# Antibody design against LWR-salt protein

Target, LWR-salt protein: MNARYVFGVRLRLEPDRSDVSVEPATVETTISIEAPEPGADGWRFFRNTLWHGELSDHEYGCRLAEDWLERSGEIEAVDFRELRADEAYVEALKTEIAADLEAFNAETVTEALSKYLGSSIRVE

Starting antibody Fv, numbered sequentially along each chain: VH: QVQLVQSGAEVKKPGSSVKVSCKASGYNFTLGEISWVRQAPGQGLEYLGIIYPLDDKANYNEKFKGRVTITADKSTSTAYMELSSLRSEDTAVYYCARILFNLRSDDLDMDVWGQGTMVTVSS VL: DVVMTQSPLSLPVTLGQPASISCRSSQSLVDDDGDNFFYWFQQRPGQSPRRLIYEISNRDSGVPDRFSGSGSGTDFTLKISRVEAEDVGVYYCMQANFKTGTFGQGTKLEIK

All structures and outcomes here were computed, and none was confirmed by experiment.

## Light-chain CDR1 and target W51

The grip of the light-chain D33Y variant on the target was predicted to tighten relative to the start. The aspartate had only grazed target W51, H52 and K115, whereas tyrosine rested against W51 and made a backbone hydrogen bond to H52. A ring probably suited this aromatic patch, and the variant became the current lead.

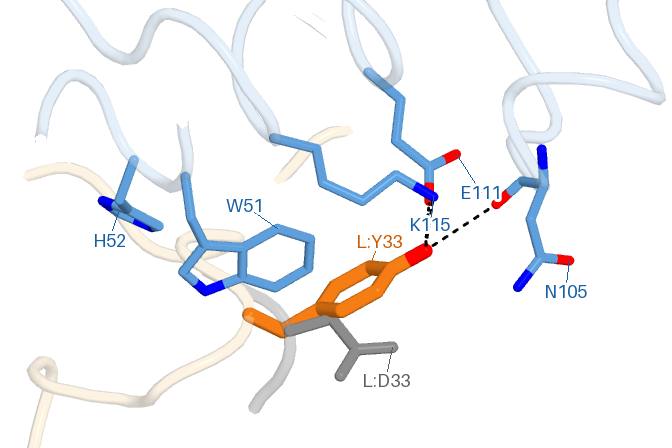
Light-chain D33Y near target W51 and H52, with the old side chain gray, the new one orange and target residues blue. Throughout, dashed lines are the polar contacts of just the one model drawn; a bond that most other predictions lack is treated as absent in the text.

## Heavy-chain CDR3 and CDR2

The heavy-chain N102Y variant seemed, in the prediction, to bind far less strongly than the current lead. Asparagine's hydrogen bond to target S114 gave way to one with K94 and packing against T110 and L113. Meanwhile, heavy-chain L31 lost its packing against target E91 and K94. Fitting the ring may have unsettled other loops in this particular background.

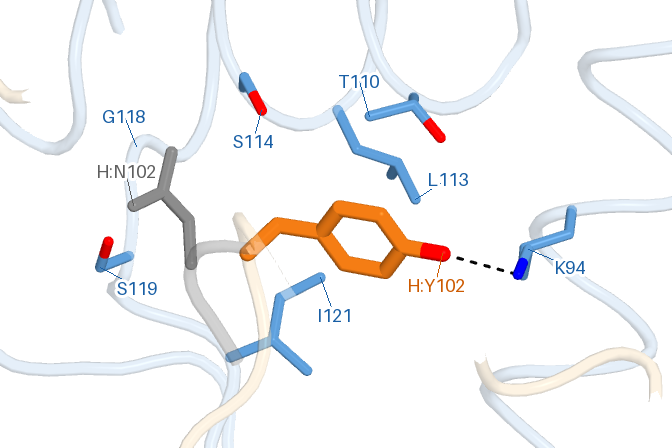
Heavy-chain N102Y among target K94, T110, L113 and S114.

The heavy-chain D56N change compromised predicted affinity. Neither residue touched the target steadily, but neighboring heavy-chain D55 lost its hold on target T108 and V109, suggesting an indirect effect through the loop.

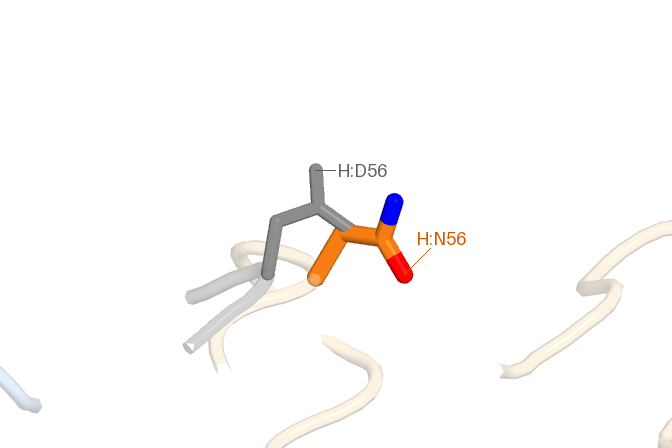
Heavy-chain D56N, with no target residue close enough to draw.

## Around target K94, H52 and the E107–E111 stretch

With heavy-chain L54Y+D109S, predicted binding suffered badly, and no reliable complex emerged. Heavy-chain L54 had nestled against target K94, A98 and V109, while heavy-chain D109 had no steady contact. Tyrosine may have been too bulky, although neither change was tested alone.

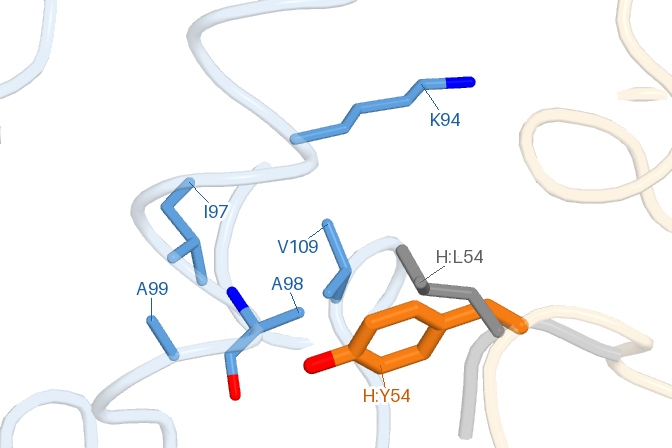
Heavy-chain L54Y overlaid on the earlier pose, near target K94, A98 and V109.

The modelled grip of heavy-chain L31N+Y52S loosened sharply, leaving the antibody's placement uncertain. The leucine had lain against target E91 and K94, and the tyrosine against T108 and T110. Small polar replacements plausibly gave up that packing with little in return.

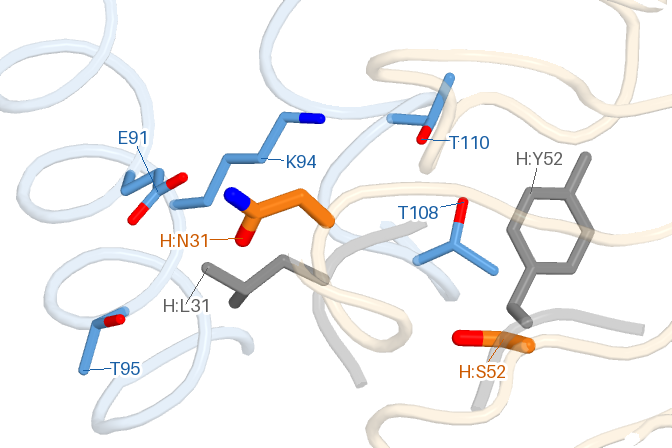
Heavy-chain L31N+Y52S overlaid on the earlier pose, near target E91, K94 and T108.

The light-chain G34S+F98N variant was predicted to bind far less strongly than the current lead, with no dependable pose. The glycine backbone had hydrogen-bonded to target H52, and the CDR3 phenylalanine had covered target T110, E111 and S114. Removing that ring from the helix was a plausible cause, but the serine could also have contributed.

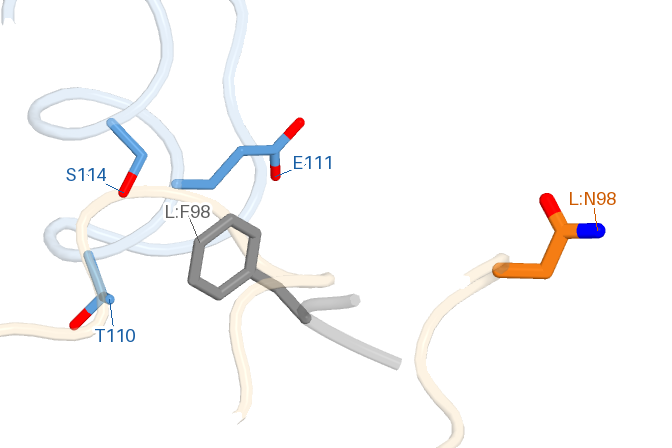
Light-chain F98N overlaid on the earlier pose, near target T110, E111 and S114.

Heavy-chain L31R + light-chain Y33L severely compromised computed affinity, and the new contacts could not be trusted. The pair put a positive charge where leucine had met target K94 and removed the ring lying against target W51. Either could have been costly.

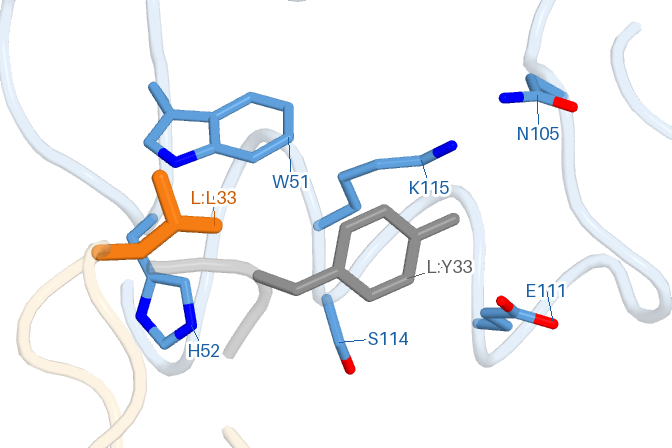
Light-chain Y33L overlaid on the earlier pose, near target W51 and H52.

As for heavy-chain D55Y+K57L with light-chain D31H+E55Q, predicted binding suffered greatly and no clear pose remained. Heavy-chain D55 had engaged target T108 and V109, heavy-chain K57 had formed a salt bridge with target E107, and light-chain E55 had hydrogen-bonded to target S119. Only light-chain D31 had lacked a steady partner, so several polar contacts were at stake together.

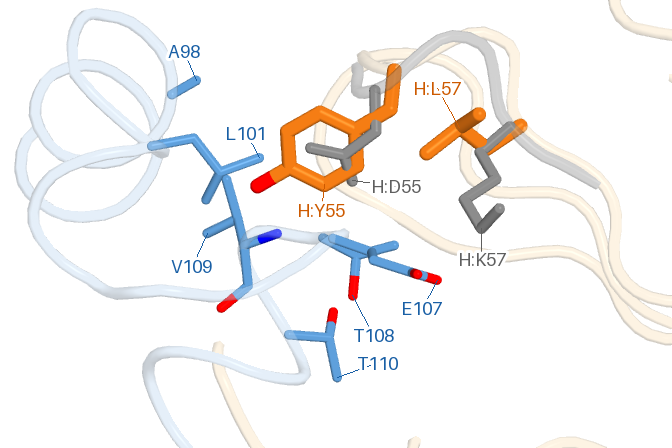
Heavy-chain D55Y+K57L overlaid on the earlier pose, near target E107, T108 and V109.

The predicted grip of heavy-chain N28Y+K57Q weakened drastically, again without a credible complex. The asparagine had only brushed target E91, while the lysine had paired with target E107. The lost charge or the added bulk might have been responsible.

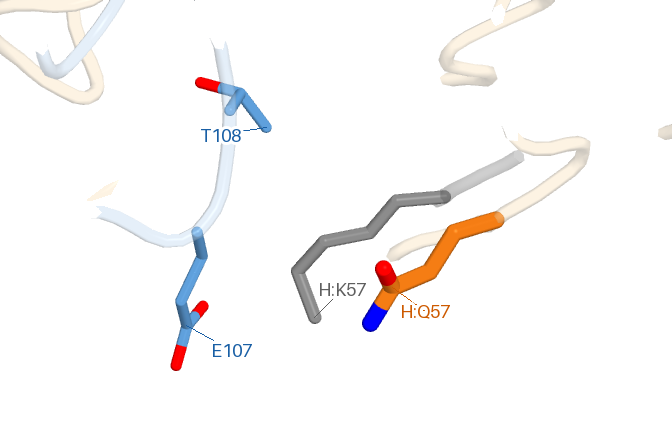
Heavy-chain K57Q overlaid on the earlier pose, near target E107 and T108.

## The target's S114 helix and I121–V123 strand

Heavy-chain N102L + light-chain K99E seemed, as modelled, to bind about as strongly as the current lead and was not kept. Leucine traded the hydrogen bond to target S114 for packing against T110, L113 and S114, perhaps an even exchange. Light-chain position 99 had no steady contact with either charge.

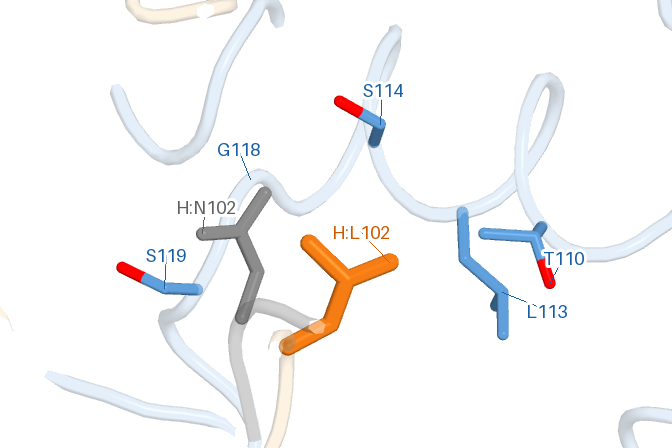
Heavy-chain N102L beside target T110, L113 and S114.

Heavy-chain Y52E+N102K+R104K with light-chain F37V boosted predicted affinity and became the current lead. Heavy-chain E52 replaced packing against target T108 and T110 with a salt bridge to K94, something the earlier serine could not offer. Heavy-chain K102 kept the hydrogen bond to target S114 and reached S119. Heavy-chain K104 retained backbone bonds to target I121 and V123 but lost the E82 salt bridge, while light-chain position 37 remained marginal. The new charge pair was an attractive explanation, though not an isolated one.

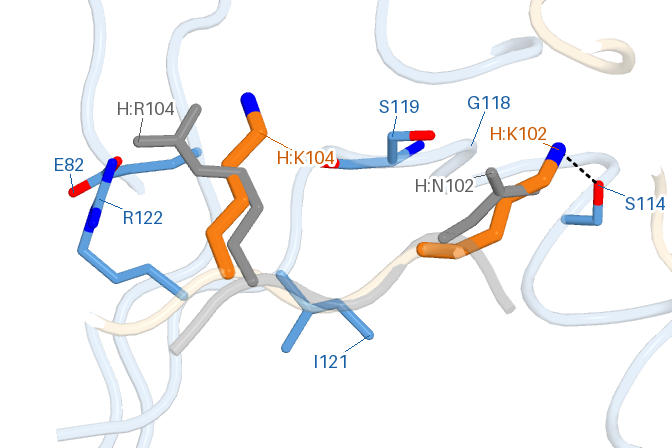
Heavy-chain R104K+N102K near target E82, S114, S119 and R122.

For heavy-chain T30Y+K57H with light-chain G34N+E55H, computed binding suffered heavily and the pose became unreliable. Heavy-chain T30 had made a backbone hydrogen bond to target K94, and heavy-chain K57 had leaned on target T108. Light-chain G34 had skimmed target H52 and S114, and light-chain E55 had bonded to target S119. The damage could not be assigned to any one change.

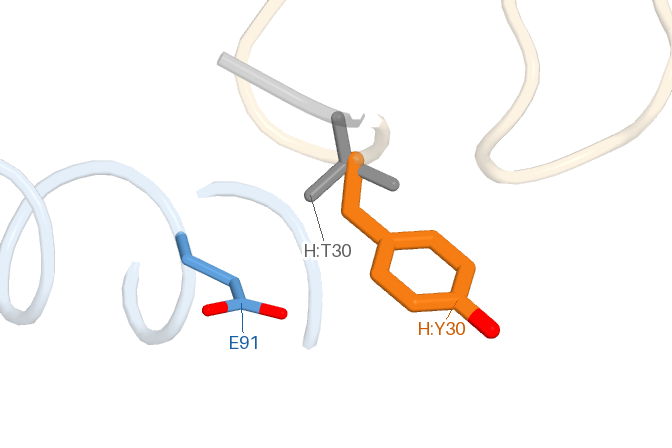
Heavy-chain T30Y overlaid on the earlier pose, near target E91.

The grip of heavy-chain K57S+L103W was predicted to loosen greatly. Serine gave up the contact with target T108, while tryptophan met target I121 and V123 as leucine had. Nearby, heavy-chain K104 lost its bond to target S119 and heavy-chain L108 left target V123, so the larger ring may have displaced the loop.

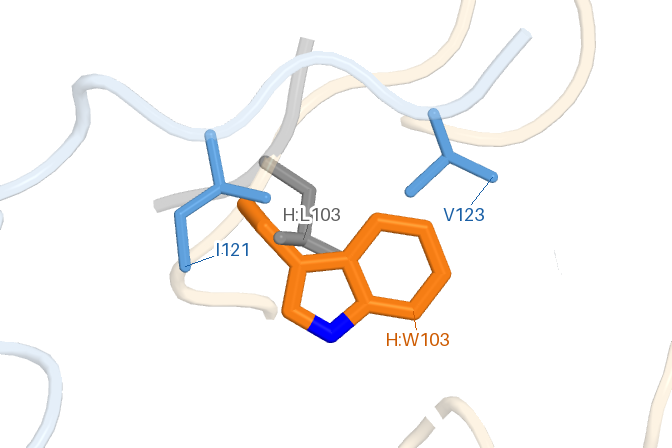
Heavy-chain L103W beside target I121 and V123.

The heavy-chain D107G variant appeared in the model to bind less strongly than the current lead. Neither residue held a steady contact, but heavy-chain K104 again lost its bond to the target S119 backbone. Glycine may have made CDR3 too flexible.

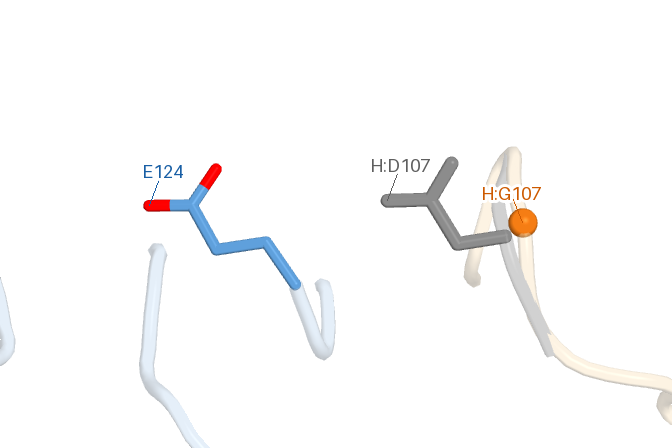
Heavy-chain D107G near target E124.

Heavy-chain K102Y + light-chain D35I raised predicted affinity, and both changes entered the current lead. Tyrosine exchanged lysine's contacts with target S114 and S119 for a hydrogen bond to K94, packing against T110 and L113, and backbone pairing with I121. Isoleucine settled against target W51 and H52, where aspartate had made little contact. Tyrosine at heavy-chain 102 had fared badly before, without that backbone pairing, so either its surroundings now suited it or the isoleucine carried the gain.

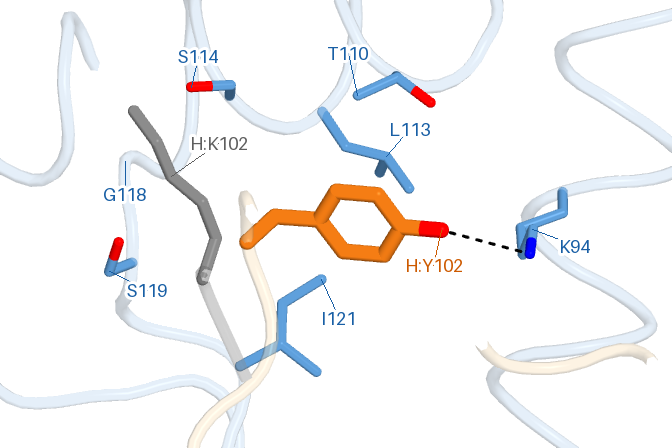
Heavy-chain K102Y among target K94, T110, L113 and I121.

With heavy-chain L54N+F101M+K104V and light-chain E55L, modelled binding suffered severely. Asparagine still touched target K94, but methionine lost the packing against T110, valine lost the E82 salt bridge, and the light-chain leucine lost the hydrogen bonds to S119. Backbone pairing with the target strand survived, suggesting that it was insufficient without side-chain support.

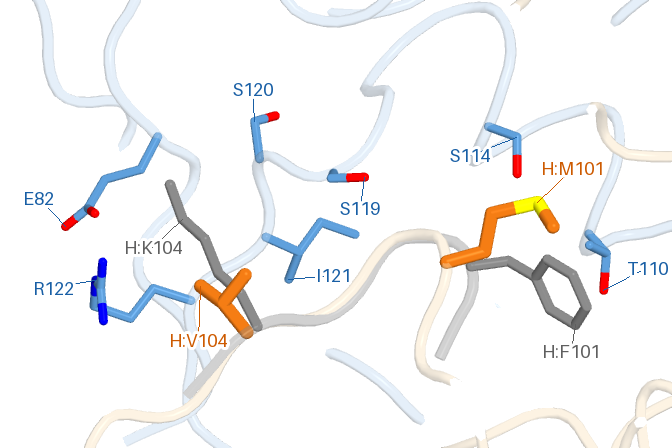
Heavy-chain K104V+F101M near target E82, T110, S119 and R122.

The predicted grip of heavy-chain G32A+K104R tightened, and both changes were kept. Arginine preserved the salt bridge to target E82 and the strand pairing, and added packing and a hydrogen bond at S119, despite the like charge of nearby target R122. Alanine, like glycine, scarcely reached target K94. The contacts pointed toward arginine, although alanine might have helped by stiffening its loop.

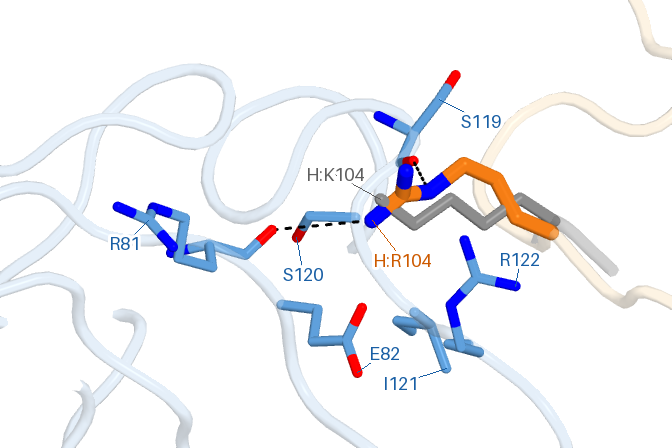
Heavy-chain K104R near target E82, S119, I121 and R122.

## The whole interface

The best design carried heavy-chain G32A+Y52E+N102Y and light-chain D33Y+D35I+F37V, with heavy-chain R104 restored. It was predicted to bind far more strongly than the start, through a confidently modelled interface.

Its sequence: VH: QVQLVQSGAEVKKPGSSVKVSCKASGYNFTLAEISWVRQAPGQGLEYLGIIEPLDDKANYNEKFKGRVTITADKSTSTAYMELSSLRSEDTAVYYCARILFYLRSDDLDMDVWGQGTMVTVSS VL: DVVMTQSPLSLPVTLGQPASISCRSSQSLVDDYGINVFYWFQQRPGQSPRRLIYEISNRDSGVPDRFSGSGSGTDFTLKISRVEAEDVGVYYCMQANFKTGTFGQGTKLEIK

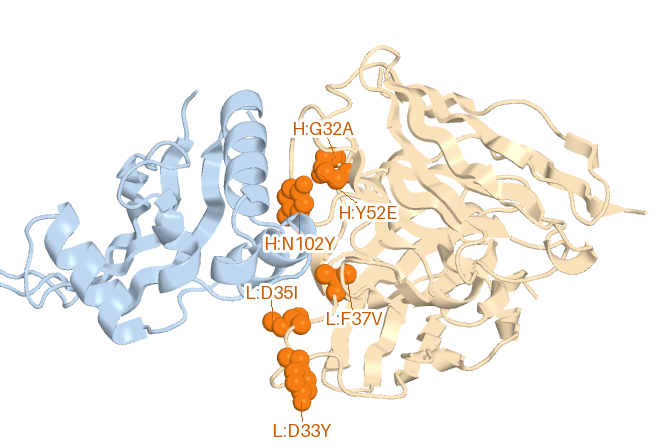
The final complex, with the target pale blue, the antibody pale orange and side chains differing from the start as orange spheres.

The predictions favored a heavy-chain CDR3 paired backbone to backbone with target I121 and V123. That loop carried aromatics at 101 and, depending on context, 102 against target T110, a moderately sized hydrophobe at 103, arginine at 104 facing target E82, and aspartate at 106 facing target R122. Around target K94, the preferred designs held leucines at heavy-chain 31 and 54 and an acid at heavy-chain 52.

On the light chain, they favored aromatic or hydrophobic residues at 33 and 35 near target W51, with 35 holding that contact in the end. They also kept light-chain E55 bonded to target S119 and light-chain F98 against the target helix.

The predictions disfavored extra bulk at heavy-chain 54 or 103, polar replacements for heavy-chain L31 or light-chain F98, and loss of charge at heavy-chain 57 or 104 or light-chain 55, although all of that evidence came from combined changes. Single changes argued for keeping heavy-chain D56 and D107, even though neither steadily touched the target.